# Fitting a nanobody to the helix and strand of an ATP-binding protein

A glutamate at the end of a helix stands out on this target, an ATP-binding protein, offering a charged side chain beside a run of valines and a neighbouring strand.

Target sequence: MEITIGVQHHPRELTLESDQPADEVVAAVQAAVEGRTSTLDLTDTRGRRVVVPAAALGYVEIGAETKGRVGFGQV

Starting nanobody (VHH): QVQLQESGGGLVQAGGSLRLSCAAAGRTFGIRVMGWFRQAPGKEREFVGTMNRNDETTYYADSVKGRFIISRDNAKNTVYLQMNSLKPEDTAVYYCAAFMIIVETNMFKMYWGQGTQVTVSS

Co-folded model of the target and the binder:
């Protein structure tokens, strides 16, 4: 599943591939925006961590399967 | 699109009270969370408090618990921040935020107001 994160005042989106269930990602986003956590902290399928302060979030798109990709599942 | 307009900022003495308002306009039906963040000079923007639009559950930063109270009007398009027992360290620009779900794209989007200055003198 591809996750796209827009950060305020940054020209480029952050993208990552996640094996987490979508509902776990939604819960993490909601906790961050509600202030239960100070950051949105996600780990991709390669073990890289993406850490975004909640106050800097612009948007989070929780991905559909990307059409037109061949050999997806890579980072 | 959602537009947020804050009001109620100003100068107040320590120990005093102030009430901020944030009015949401536009396509407000998808707003899930509304709340307040603040940014003091030379510091990062920090969480103050939020309210869930569905069940009215609130969360507050530890630094403001017991002193600040979030409420809303009956129309659910205006959220308030009642700030009591104000301290000089509460001095900041206060920003309203709205968190929205755009179901068609599985997108969560934050909207921010322009900010209102609160200054607490000792």
């Amino acid at each position: 599943m591809e996750i796209t994160i827009g950060v305020q005042h940054h020209p480029r989106e952050l993208t990552l591939e996640s094996d987490q269930p979508a509902d776990e990602v939604v819960a993490a986003v909601q906790a961050a925006v509600e202030g239960r956590t100070s950051t949105l902290d996600l780990t991709d399928t390669r073990g890289r961590r993406v850490v975004v302060p909640a106050a800097a979030l612009g948007y989070v798109e929780i991905g559909a399967e990307t059409k037109g990709r061949v050999g997806f599942g890579q980072v | 699109q959602v537009q947020l307009q804050e009001s109620g900022g100003g100068l107040v003495q320590a120990g005093g009270s102030l009430r901020l308002s944030c009015a949401a306009a536009g396509r407000t039906f998808g707003i899930r969370v509304m709340g307040w963040f603040r940014q003091a000079p030379g510091k990062e923007r920090e969480f103050v408090g939020t309210m869930n639009r569905n069940d009215e559950t609130t969360y507050y930063a530890d630094s403001v618990k017991g002193r600040f109270i979030i409420s809303r009007d009956n129309a659910k398009n205006t959220v308030y921040l009642q700030m009591n027992s104000l301290k000089p360290e509460d001095t900041a620009v206060y920003y309203c935020a709205a968190f929205m779900i755009i179901v068609e794209t599985n997108m969560f989007k934050m909207y921010w107001g322009q900010g209102t200055q609160v200054t607490v003198s000792s």

Numbering runs sequentially along each chain, without an antibody scheme. The glutamate, target E34, takes hydrogen bonds from the binder's CDR2 loop, while CDR3 pairs backbone to backbone with target G58, V60 and I62. All structures and outcomes here are computed estimates, not measurements. Each round changes the best design so far, called the reference.

## 1. Position 107

What does M to L at position 107, in CDR3, do? Predicted affinity stays about the same. Leucine lies against target Y59 and E61 as methionine does, so either medium-sized nonpolar side chain seems to serve. The reference keeps methionine.

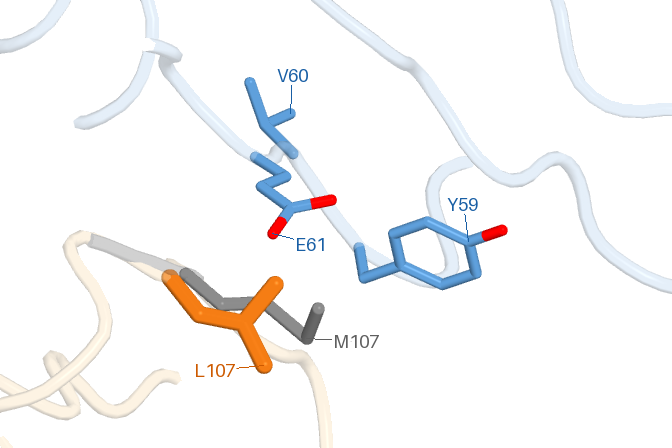
M to L at position 107, with the old side chain gray, the new one orange, and target Y59, V60 and E61 blue. Each close-up shows one of several predicted models, with close polar atoms joined by dashes; some don't hold up in repeat predictions, and the text doesn't count them.

## 2. Positions 50, 105 and 108

How do T to R at position 50, T to D at position 105 and F to L at position 108 fare together? Computed binding goes down, and the set is dropped.

In the reference, binder T50 hydrogen-bonds to the backbone of target E34, binder T105 grazes the strand, and binder F108 rests on target V26, V29, V60 and I62. The variant cannot be placed reliably, and no single change can be blamed.

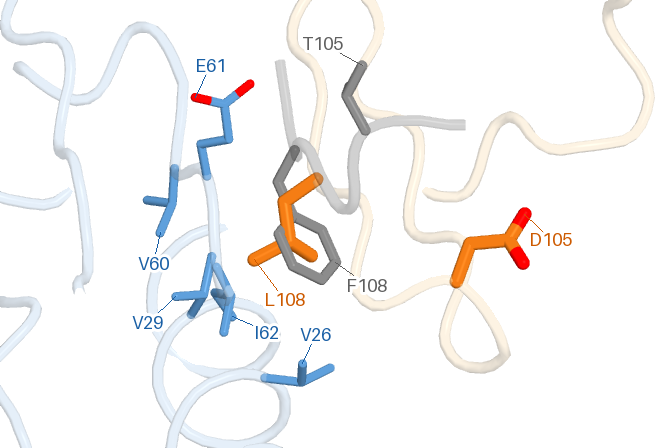
F to L at position 108 and T to D at position 105, with target V26, V29, V60, E61 and I62.

## 3. Positions 105, 106 and 108

What about T to I at position 105, N to P at position 106 and F to Y at position 108? The trio is predicted to be harmless, and the reference stands.

Isoleucine gains packing on target E61. Proline, which has no backbone NH, loses the hydrogen bond with target I62, and tyrosine packs only on target V26 and I62. Gains and losses may cancel.

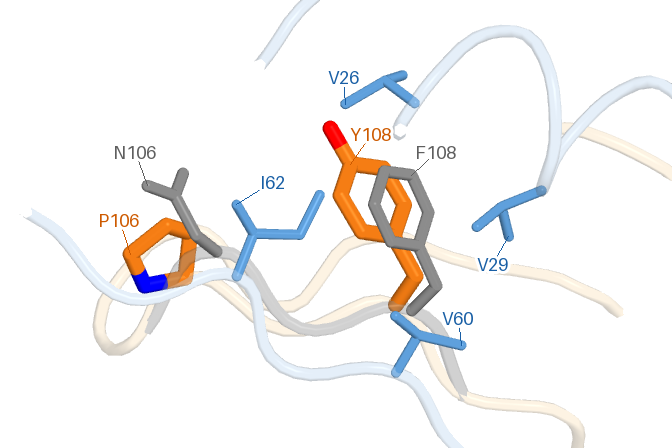
F to Y at position 108 and N to P at position 106, with target V26, V29, V60 and I62.

## 4. Position 106

Does N to G at position 106 matter? Computed binding holds level, so asparagine stays. Glycine only brushes target V60 and I62 and gives up the backbone hydrogen bond with I62, which suggests that this bond is dispensable here.

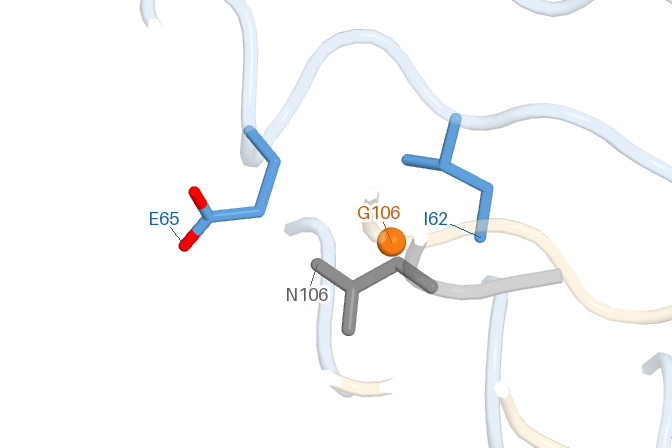
N to G at position 106, with target I62 and E65.

## 5. Positions 32, 106 and 108

What follows from R to G at position 32, N to F at position 106 and F to G at position 108? Predicted affinity decreases, and none is kept.

Binder R32, in CDR1, hardly reaches target Q30 in the reference, whereas binder F108 covers a nonpolar patch. Removing that side chain is a plausible cause, but the changes come together and yield no trustworthy model of the complex.

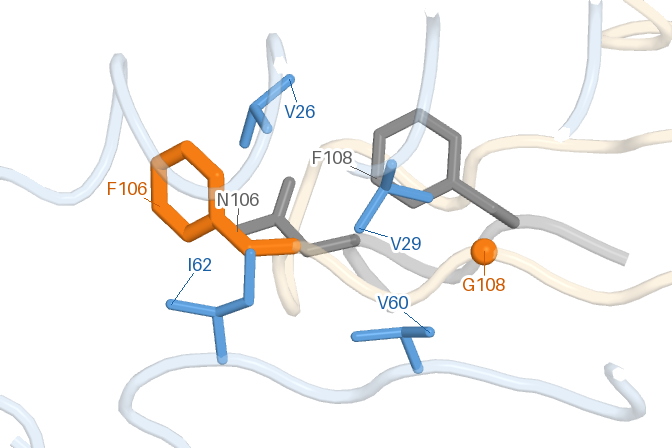
F to G at position 108 and N to F at position 106, with target V26, V29, V60 and I62.

## 6. Position 108

And F to L at position 108 by itself? Predicted affinity increases greatly, making this the new reference.

Leucine keeps the packing on target V26, V29 and V60 and the backbone bond with V60, though it leaves I62. Elsewhere, binder V33 now reaches target Q30 and V33, and binder F99 reaches target Q30. The smaller side chain may let the binder settle closer to the helix. The loss in round 2 therefore seems to involve the other changes made there.

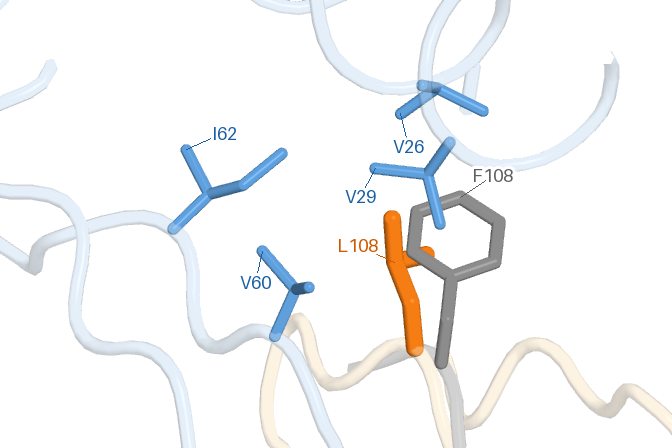
F to L at position 108, with target V26, V29, V60 and I62.

## 7. Position 52

How does N to R at position 52, in CDR2, turn out? Computed binding barely moves, and asparagine remains. The hydrogen bond to target E34 becomes a salt bridge, but arginine also brings positive charge near target R36, and binder V33 loses touch with target V33. These costs may offset the new attraction.

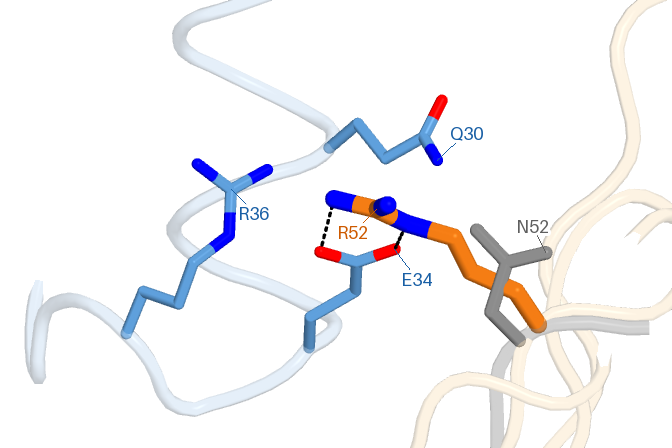
N to R at position 52, with target Q30, E34 and R36.

## 8. Position 106

What comes of N to L at position 106? The change is predicted to be harmless but is not adopted. Both residues lean on target I62 and make the same backbone hydrogen bond with it, so side-chain polarity appears to count for little here.

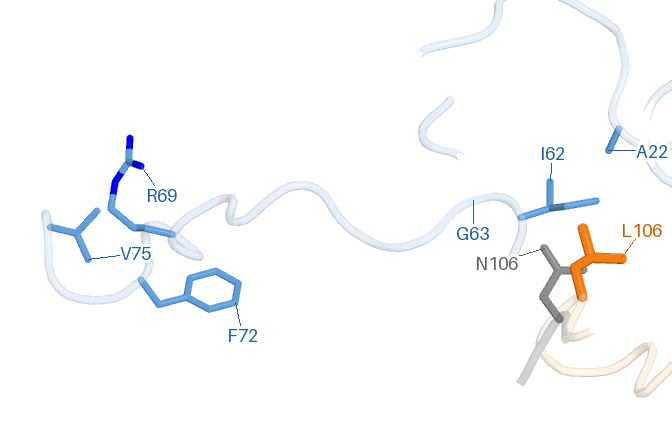
N to L at position 106, with target residues including A22, I62 and G63.

## 9. Position 108

Does L to I at position 108 make a difference? Computed binding goes down sharply, so leucine stays.

Isoleucine touches the same target V26, V29 and V60 and keeps the backbone bond, so its own contacts do not explain the drop. Binder V33 does part from target V33. Perhaps branching next to the backbone alters how the loop sits.

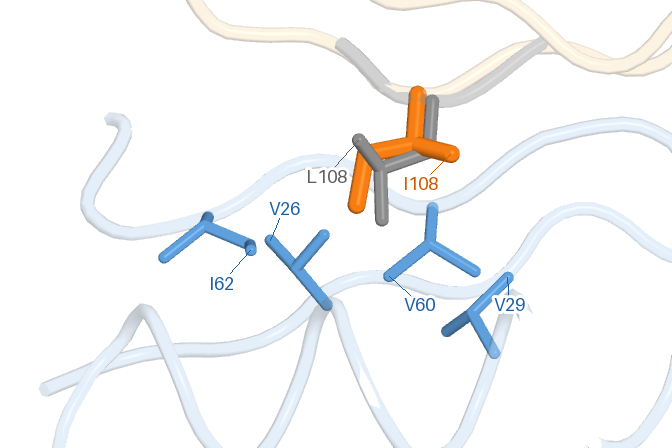
L to I at position 108, with target V26, V29, V60 and I62.

## 10. Positions 102, 108 and 110

What happens with I to D at position 102, L to F at position 108 and M to F at position 110? The combination is predicted to be very harmful and is discarded.

No dependable bound arrangement emerges. Undoing round 6 probably contributes, and a rigid ring may fit poorly where binder M110 lies on target V33, L57 and G58, though neither change is isolated here. Binder I102 has no steady contact to lose.

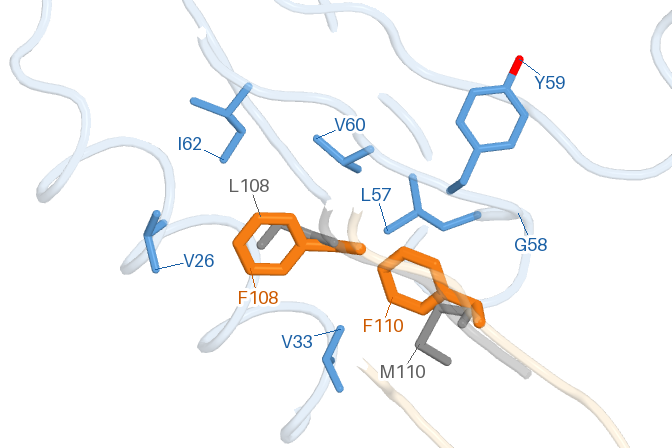
L to F at position 108 and M to F at position 110, with target residues including V26, V33, L57 and V60.

## 11. Position 107

How does M to W at position 107 fare? Predicted affinity decreases, and methionine is retained. Tryptophan still lies on target Y59 and E61 and even adds a hydrogen bond to E61. The contacts leave the loss unexplained: an extra bond does not guarantee a gain.

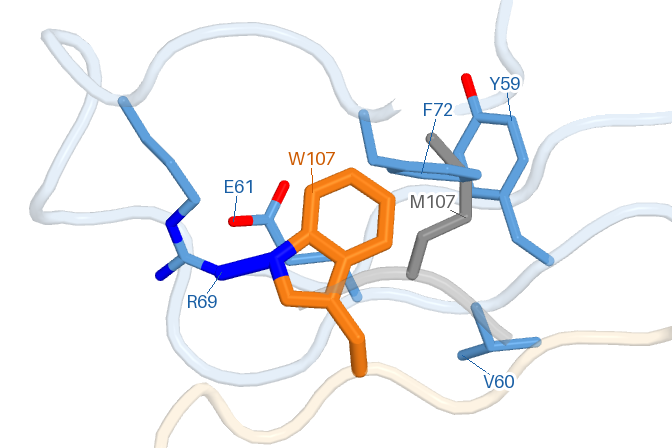
M to W at position 107, with target residues including Y59, V60 and E61.

## 12. Position 99

What does F to Y at position 99, in CDR3, bring? Computed binding goes down steeply, leaving the reference as it is.

Phenylalanine covers target V29, Q30 and V33, while tyrosine loses Q30. Binder V33 also leaves target Q30 and V33, and binder W112 loses its hydrogen bond to the backbone of target L57. The added hydroxyl may be hard to accommodate against this largely nonpolar face.

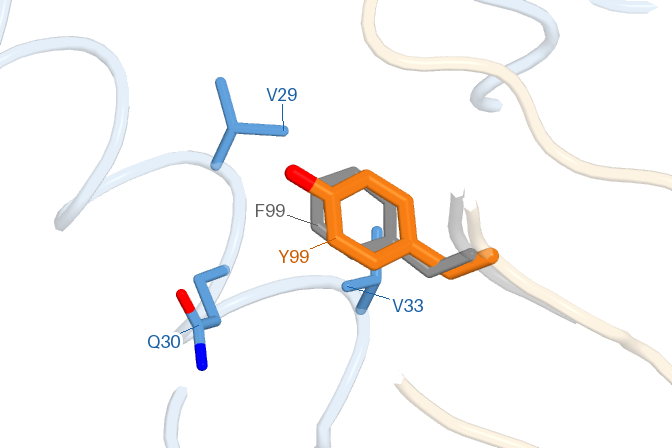
F to Y at position 99, with target V29, Q30 and V33.

## 13. Positions 99, 106 and 108

Where do F to M at position 99, N to R at position 106 and L to Y at position 108 lead? Predicted affinity decreases greatly, and all three are set aside.

Arginine adds a hydrogen bond to the backbone of target G63. However, methionine touches only target V33, tyrosine trades packing on target V60 for I62, and binder V33 loses target Q30. A looser fit along the helix is a likely cause, though the changes cannot be separated.

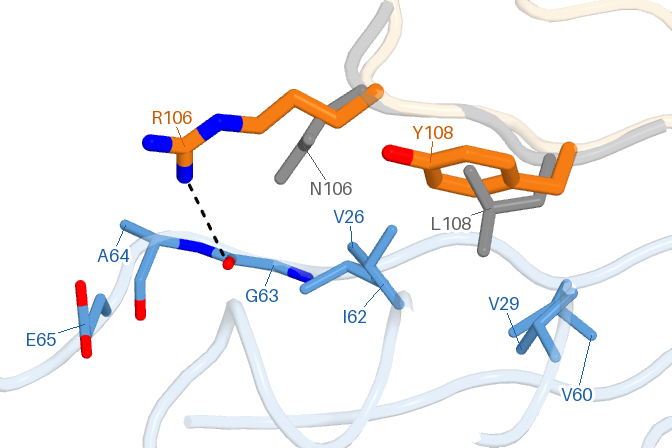
L to Y at position 108 and N to R at position 106, with target residues including V26, V29, I62 and G63.

## 14. Positions 99, 102 and 106

What of F to L at position 99, I to D at position 102 and N to L at position 106? Computed binding goes up, and all three enter the reference.

Binder L99 keeps target Q30 and V33 but lets go of V29, binder D102 makes no lasting contact, and binder L106 holds target I62 as before. Since the change at 106 is neutral alone, the gain may come from the other two or from the combination. The contacts do not settle it.

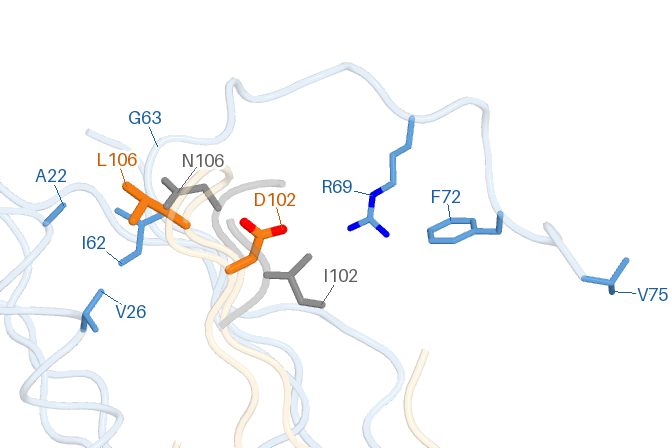
N to L at position 106 and I to D at position 102, with target residues including A22, V26, I62 and G63.

## 15. Positions 34, 105 and 109

How do M to R at position 34, T to R at position 105 and K to E at position 109 play out? Predicted affinity is essentially unchanged, and none is carried forward. Binder position 34 still has no steady contact, 105 still skims target I62, and 109 goes from packing on target Y59 to grazing G58 and Y59. Such light involvement may explain the tolerance for new charges.

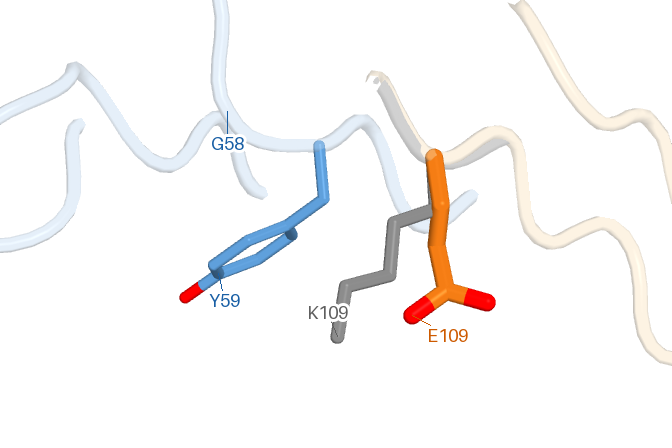
K to E at position 109, with target G58 and Y59.

## 16. Position 59

What is the effect of Y to F at position 59, in the binder's CDR2? It is predicted to be harmless, and tyrosine stays. Either ring rests on target E34 and R36, suggesting that the hydroxyl adds little.

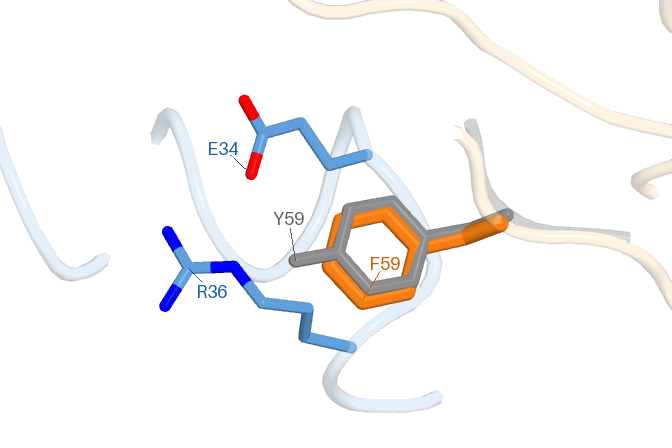
Y to F at binder position 59, with target E34 and R36.

## What the target wants

The best design comes from round 14 and carries L99, D102, L106 and L108. Its predicted affinity is far above that of the starting nanobody, with moderate confidence in the modelled interface.

Final sequence: QVQLQESGGGLVQAGGSLRLSCAAAGRTFGIRVMGWFRQAPGKEREFVGTMNRNDETTYYADSVKGRFIISRDNAKNTVYLQMNSLKPEDTAVYYCAALMIDVETLMLKMYWGQGTQVTVSS

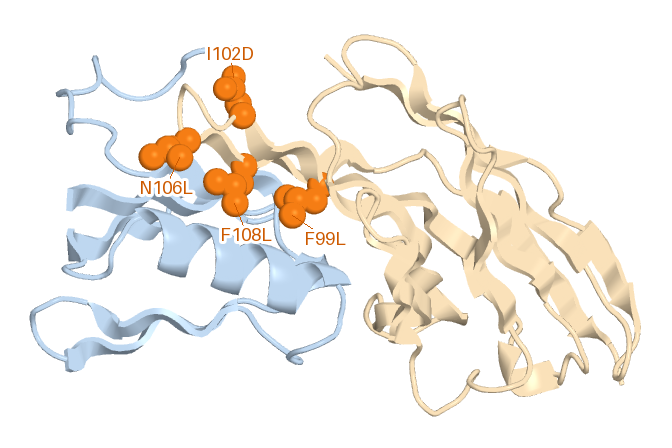
The final complex, with the target pale blue, the binder pale orange and the side chains that differ from the start as orange spheres.

The predictions favor a CDR3 whose backbone pairs with the target strand at binder positions 108 and 110 while nonpolar side chains meet the helix. Leucine at 108 is the clearest preference, well ahead of phenylalanine and isoleucine. Position 99 suits phenylalanine or, in the combination tried, leucine. Position 107 accepts methionine or leucine, and 110 retains methionine, though it is never varied alone. Around target E34, the favored design keeps hydrogen bonds from binder T50 and N52 and an aromatic ring at binder position 59.

Binder positions 105, 106 and 109 appear permissive. The predictions argue against tyrosine at 99, tryptophan at 107, and aromatic or beta-branched side chains at 108, and they favor a close nonpolar fit against the helix over added hydrogen bonds or salt bridges.